User: The target is a phage-related protein from the Microgenomates group.

Target sequence: MYKIVYYTSPSGKSPIKEFINRSEARLRRKIVRQIDYLEEFGLTVQNRYLRKLSGTPLWESRILGGDNTRIISVAVIEKTVVVLHIFKKKSNKTPPGDIKISLQRYKGLTKYT

Starting binder sequence: SQDEADDAEIERNEAQLSPIQKRYFRHFRQVLRNNVRSGQLTEKHGRQLLKAFARRSAAEAARERARQ

Co-folded model of the target and the binder:
């Protein structure tokens, strides 16, 4: 089992919890189901729901069923996954801005990588 | 108690960090505290993670000092 940690800013705001809380109940359940998958299996095997973003330490989860929602995560120490960002996308390609946000949040937790 | 021993170890390792590492350590500690407060982590798991992070960070700081 892996531990799941939600990113919070230095001021204590949680954009992850905010996104989940403002989501419709159906989408919120799908997000929770994907997070439960990460808790059980971590960021270890790519599949239709989970892929490594090339050139980064980041992984992307895909919420199926027309919601166009993505969850960006990173592995850290002690079998722990940090959920860095959740967003909706309008195309099949992860927007560069969302990758940048995710990398900035990751770097804010560690000075490396 | 084990909790007190863990907290003492965390403090010892935090003291060995560079100024930049201390800033990142404080942010990571706050993230863990928020996740404990909100129920995503237990206090035990948050403490274990912080202890491990402090150890790794201190080891990195020691390696950097040895290269100088």
């Amino acid at each position: 089992m892996y531990k799941i940690v939600y990113y919070t800013s230095p001021s204590g705001k949680s954009p992850i919890k905010e996104f989940i809380n403002r989501s419709e109940a159906r989408l919120r359940r799908k997000i929770v189901r994907q997070i439960d998958y990460l808790e059980e299996f971590g960021l270890t095997v790519q599949n239709r729901y989970l892929r490594k973003l090339s050139g980064t330490p980041l992984w992307e989860s895909r919420i199926l069923g027309g919601d166009n929602t993505r969850i960006i995560s990173v592995a850290v120490i002690e079998k722990t996954v940090v959920v860095l960002h959740i967003f909706k996308k309008k195309s099949n390609k992860t927007p560069p801005g969302d990758i940048k946000i995710s990398l900035q949040r990751y770097k804010g937790l560690t000075k490396y990588t | 108690s084990q909790d007190e021993a863990d907290d003492a170890e965390i403090e010892r390792n935090e003291a060995q960090l560079s100024p930049i590492q201390k800033r990142y350590f404080r942010h990571f500690r706050q993230v863990l505290r928020n996740n404990v407060r909100s129920g995503q982590l237990t206090e035990k798991h948050g403490r274990q993670l912080l202890k491990a992070f402090a150890r790794r960070s201190a080891a990195e700081a020691a390696r950097e000092r040895a290269r100088q």

Model: The structures here are computed rather than measured, so read every effect on binding as a prediction.

User: The first step is A52E. In the binder's third helix, Ala52 rests against the target's Glu78. What happens?

Model: The variant comes out far behind in the prediction, so the starting design remains the reference. No reliable bound arrangement emerges. A likely reason is that the larger, negatively charged glutamate crowds and repels the target's Glu78.

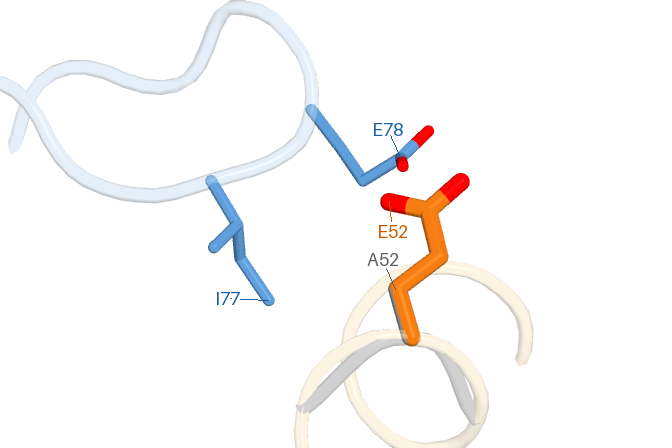
A52E overlaid on the reference pose, with the old side chain in gray, the new one in orange, and target residues Ile77 and Glu78 in blue. Only one of the repeated predictions is pictured each time, with dashes for its possible hydrogen bonds; some don't hold up in repeat predictions, and the text doesn't count them.

User: What about N35W with E60I? Asn35, in binder helix 2, touches target Val5 and hydrogen-bonds to the backbone of target Tyr6. Glu60, in helix 3, meets target Tyr112.

Model: The pair is disfavored by the calculation and is dropped. Trp35 keeps both contacts and reaches target Val82 and Leu109, while Ile60 only grazes Tyr112. The binder shifts: its Gln40 gains contacts with target Lys3, Val5 and Tyr6, but its His27 loses those with target Tyr7, Thr8 and Ser9. That trade may be the cost, though neither substitution can be blamed alone.

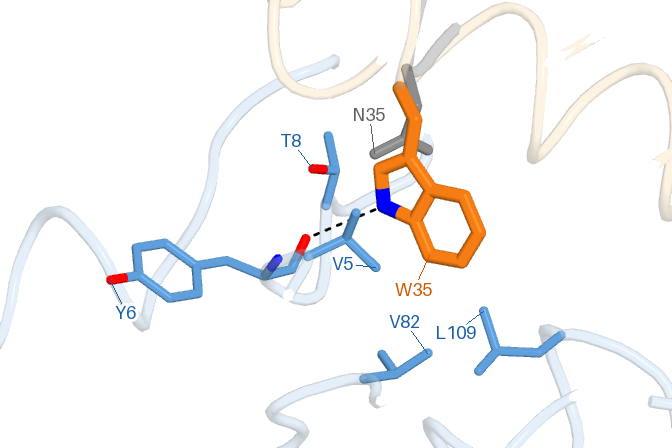
N35W, with the old binder laid onto the new pose, near target Val5, Tyr6, Thr8, Val82 and Leu109.

User: Suppose Y24L accompanies A52E. Binder Tyr24, in helix 2, lies against target Gly108 and Lys111, and Ala52 against target Glu78.

Model: Together they are predicted to be strongly deleterious, and the reference stands. The binder cannot be placed with confidence. Since A52E does this by itself, the step says little about leucine at position 24.

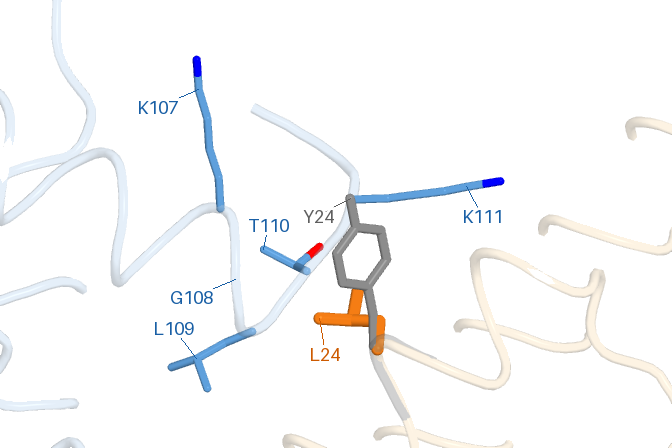
Y24L overlaid on the reference pose, beside target residues Lys107 through Lys111.

User: How does F53D fare? Phe53, in binder helix 3, contacts target Ile77.

Model: It is expected to hurt badly and is not kept. The modelled complex is too uncertain to give contacts. Aspartate probably suffers by removing a broad nonpolar ring and putting a charge beside a hydrophobic target side chain.

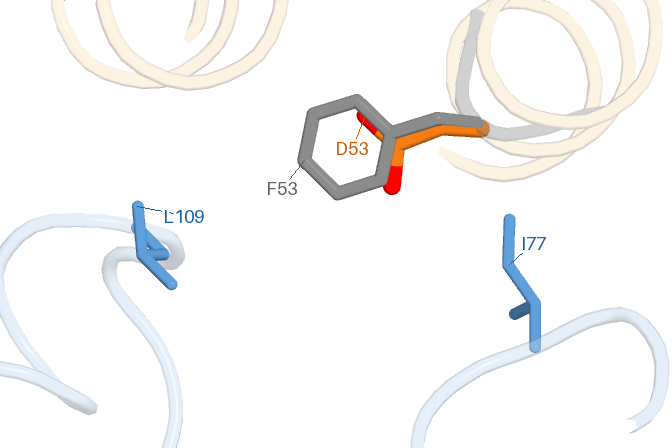
F53D superimposed on the reference pose, with target Ile77 and Leu109.

User: And L49I? Leu49, also in binder helix 3, sits against target Glu78 and Thr80.

Model: This comes out far ahead in the prediction and becomes the reference. Ile49 keeps the Thr80 contact and meets target Lys3 in place of Glu78. Isoleucine has the same size and nonpolar character as leucine but branches closer to the backbone, so the gain plausibly comes from a shape that better fits the target's strands.

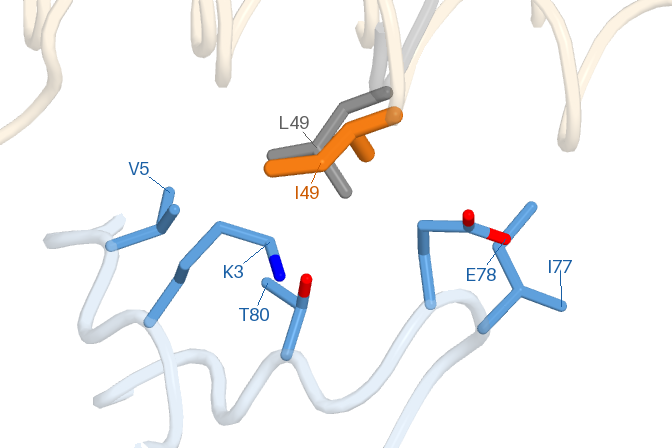
L49I among target Lys3, Val5, Ile77, Glu78 and Thr80.

User: With Ile49 carried forward, what does N35M do? Binder Asn35 still touches target Val5 and bonds to the Tyr6 backbone.

Model: It is far inferior by the score, so Asn35 stays. No dependable binding position is found. Methionine lacks the amide of asparagine, which suggests that losing the hydrogen bond to the target's strand matters.

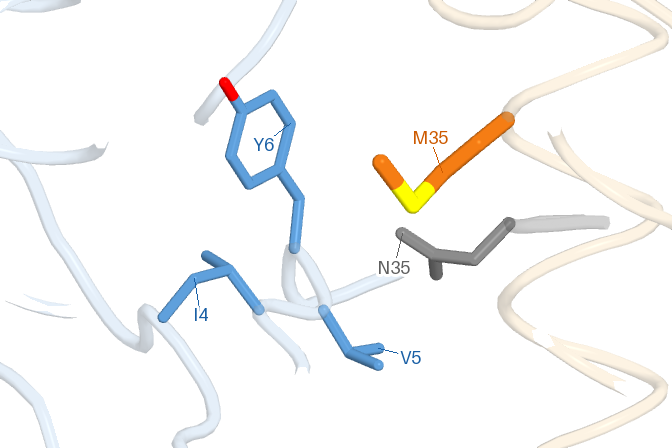
N35M beside target Ile4, Val5 and Tyr6.

User: Take F28M with Q30T, both in binder helix 2. Phe28 leans on target Leu109, and Gln30 just brushes target Thr8.

Model: The calculation strongly disfavors the pair, and neither is retained. The binder's placement becomes uncertain. Trading a rigid ring for flexible methionine may loosen the fit against Leu109, and threonine tends to suit helices less than glutamine does, but the two effects cannot be separated.

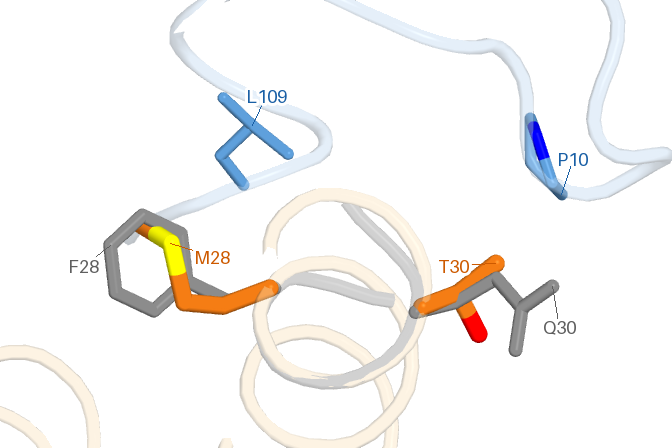
F28M and Q30T overlaid on the reference pose, with target Pro10 and Leu109.

User: What about R56E? Arg56, in binder helix 3, lies along target Ile77.

Model: The substitution is predicted to be highly deleterious, leaving the reference unchanged. There is no trustworthy complex to inspect. Arginine's long carbon stem can cover a nonpolar neighbor while its charged tip stays in water, and the shorter, oppositely charged glutamate may be unable to fill that role.

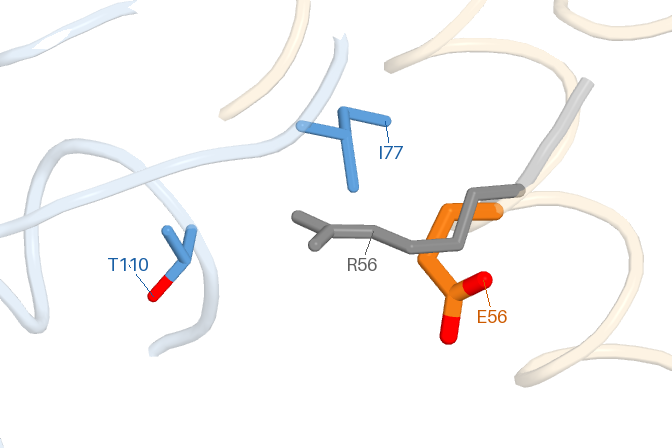
R56E near target Ile77 and Thr110.

User: Consider H27F. His27, in binder helix 2, touches target Tyr7, Ser9, Pro10 and Leu109, and hydrogen-bonds to the backbones of target Thr8 and Gly108.

Model: The variant falls far behind in the prediction and is set aside. It has no convincing bound position. Phenylalanine preserves a flat ring but lacks histidine's nitrogens, so it probably leaves target backbone groups covered without a hydrogen-bond partner.

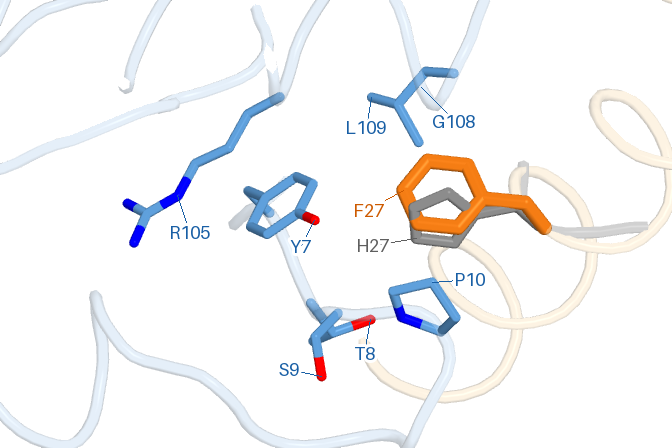
H27F laid onto the reference pose, amid target Tyr7, Thr8, Ser9, Pro10, Arg105, Gly108 and Leu109.

User: And H27W, replacing that same histidine between target Thr8 and Gly108?

Model: This too is expected to hurt greatly, and His27 remains. Again the placement is unreliable. Tryptophan can donate a hydrogen bond, but it is much bulkier. Taken together, the two substitutions suggest that this site needs a ring that is both compact and polar.

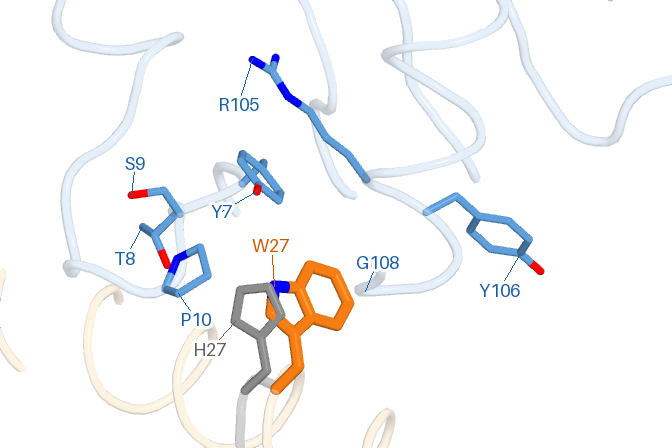
H27W with target Tyr7, Thr8, Ser9, Pro10, Arg105, Tyr106 and Gly108.

User: The next step combines L32N and R56L. Leu32, in binder helix 2, has only glancing contact with target Val5, while Arg56 meets target Ile77.

Model: The combination is much inferior by the score and is discarded. No well-defined complex results. Asparagine could weaken the binder's own nonpolar packing, and leucine lacks arginine's reach and charge. Either or both could be responsible.

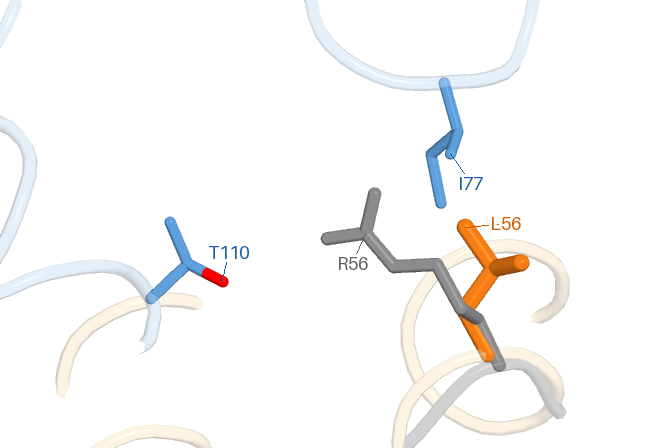
R56L superimposed on the reference pose, beside target Ile77 and Thr110.

User: How about N35E, where the binder's asparagine contacts target Val5 and the Tyr6 backbone?

Model: It is heavily disfavored by the calculation, so the reference holds. Its contacts cannot be assigned reliably. Glutamate is longer, carries a charge and cannot normally donate a side-chain hydrogen bond, any of which might spoil the match with that backbone.

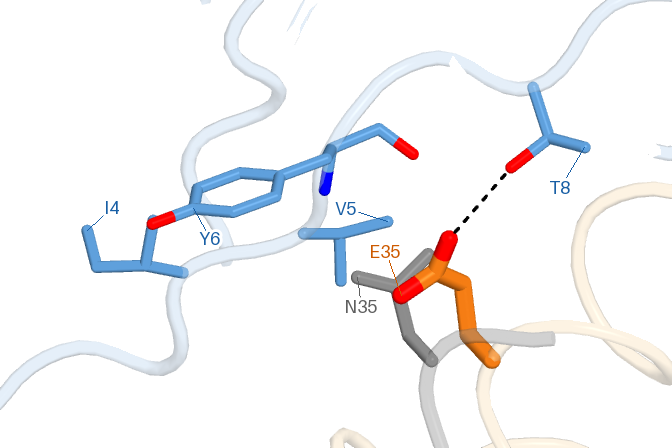
N35E next to target Ile4, Val5, Tyr6 and Thr8.

User: What does R56Y do at the spot where binder Arg56 touches target Ile77?

Model: It comes out a long way behind in the prediction and is not adopted. Tyr56 makes no consistent contact with the target. Its rigid ring apparently cannot follow the path that the flexible arginine takes to Ile77.

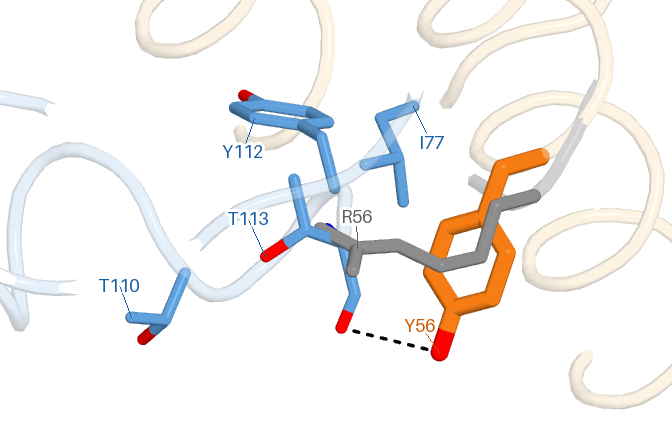
R56Y with target Ile77, Thr110, Tyr112 and Thr113.

User: Now Y24Q with F53Y. In the reference, binder Tyr24 touches target Gly108, Thr110 and Lys111, and binder Phe53 touches target Ile77.

Model: The pair is predicted to be strongly beneficial, and both join Ile49 in the new reference. Gln24 hydrogen-bonds to the backbones of target Lys107 and Thr110 and nestles against Gly108, Leu109 and Thr110. Tyr53 gives up Ile77, bonds to the backbone of target Leu109 and touches Thr110. Meanwhile, binder His27 loses its bond to target Gly108.

Backbone groups at a helix end often lack partners, so supplying them where this target helix gives way to a loop likely explains the gain. How the credit divides between the substitutions is unknown.

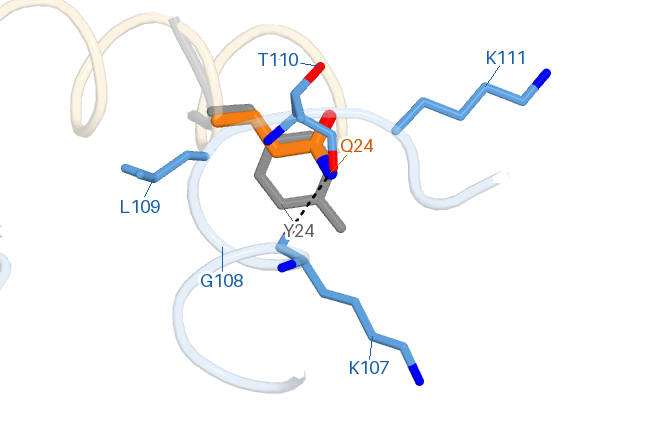
Y24Q alongside target residues Lys107 through Lys111.

User: On that reference, what about R56F? Binder Arg56 still rests on target Ile77.

Model: It is expected to hurt severely, so arginine stays. The prediction leaves the binder's position in doubt. As with tyrosine, an aromatic ring seems a poor stand-in for a long, flexible, positively charged side chain.

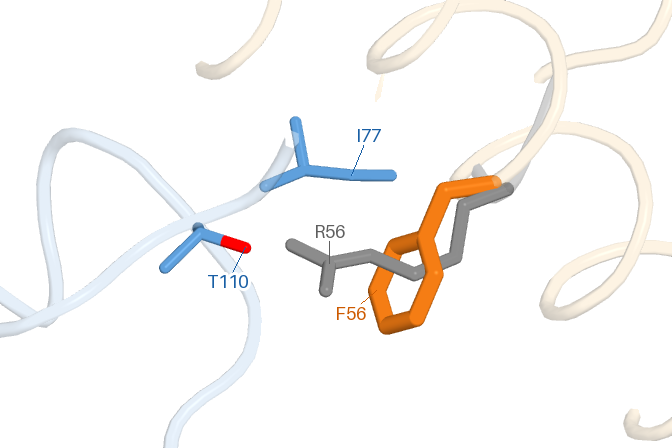
R56F overlaid on the reference pose, near target Ile77 and Thr110.

User: And N35Q? Binder Asn35 retains its contact with target Val5 and its bond to the Tyr6 backbone.

Model: By the score it is far inferior, and it is not kept. No credible bound arrangement appears. Glutamine offers the same amide one carbon farther out, so exact hydrogen-bond geometry probably matters. Size alone is an incomplete explanation, since the larger tryptophan keeps the bond in a shifted pose.

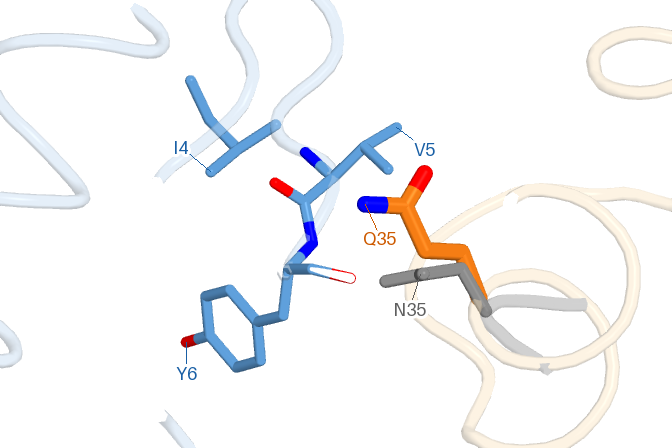
N35Q laid onto the reference pose, with target Ile4, Val5 and Tyr6.

User: What happens with L32H and N35F together? Binder Leu32 skims target Val5, while Asn35 touches that valine and bonds to the Tyr6 backbone.

Model: The calculation disfavors them by a wide margin, and the reference is unchanged. The complex is again poorly defined. Phenylalanine's side chain cannot make the hydrogen bond, and histidine adds polarity at a formerly nonpolar position, though this step isolates neither effect.

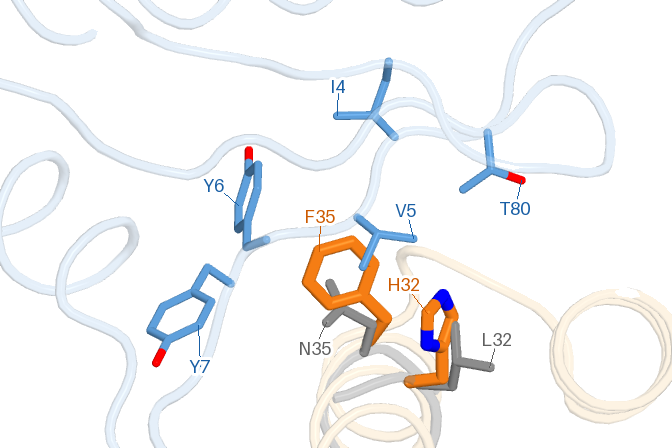
N35F and L32H superimposed on the reference pose, with target Ile4, Val5, Tyr6, Tyr7 and Thr80.

User: Which design is best overall?

Model: The one carrying Y24Q, L49I and F53Y. It comes out far ahead of the start in the prediction, and its interface is modelled with confidence.

Final binder sequence: SQDEADDAEIERNEAQLSPIQKRQFRHFRQVLRNNVRSGQLTEKHGRQILKAYARRSAAEAARERARQ

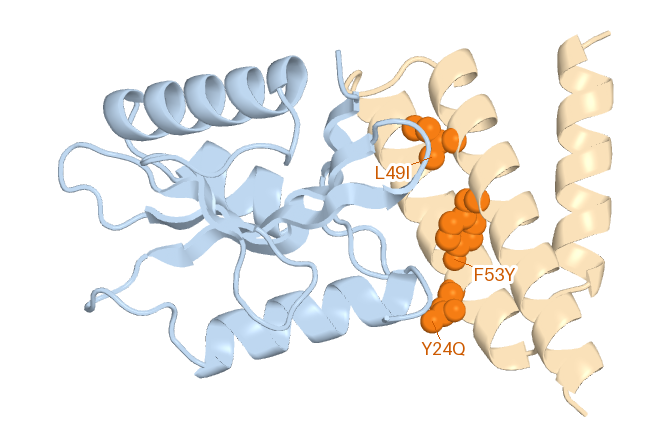
The whole final complex, with the target in pale blue, the binder in pale orange, and the side chains changed by Y24Q, L49I and F53Y as orange spheres.

User: So what does this target want from a binder?

Model: The predictions favor well-placed hydrogen bonds to the target's backbone, surrounded by close nonpolar contacts. On the binder, that means a short amide at position 35 for target Tyr6 and a compact polar ring at 27 for target Thr8. It also means glutamine at 24 and tyrosine at 53, supported only as a pair, for the target's Lys107 to Thr110 stretch.

Along binder helix 3, they favor isoleucine at 49 against target Lys3 and Thr80, small alanine at 52 beside target Ile77 and Glu78, and long arginine at 56 over Ile77. Binder Phe28, Val31, Asn34, Gln40, Leu41 and His45 complete the modelled interface, along with a salt bridge from binder Glu64 to target Lys111, though none of these is varied alone.

The predictions argue against acidic side chains at binder positions 35, 52, 53 and 56, larger rings at 27, and aromatic rings at 56. They also favor leaving Asn35 in place, since even its close relative glutamine is expected to hurt greatly.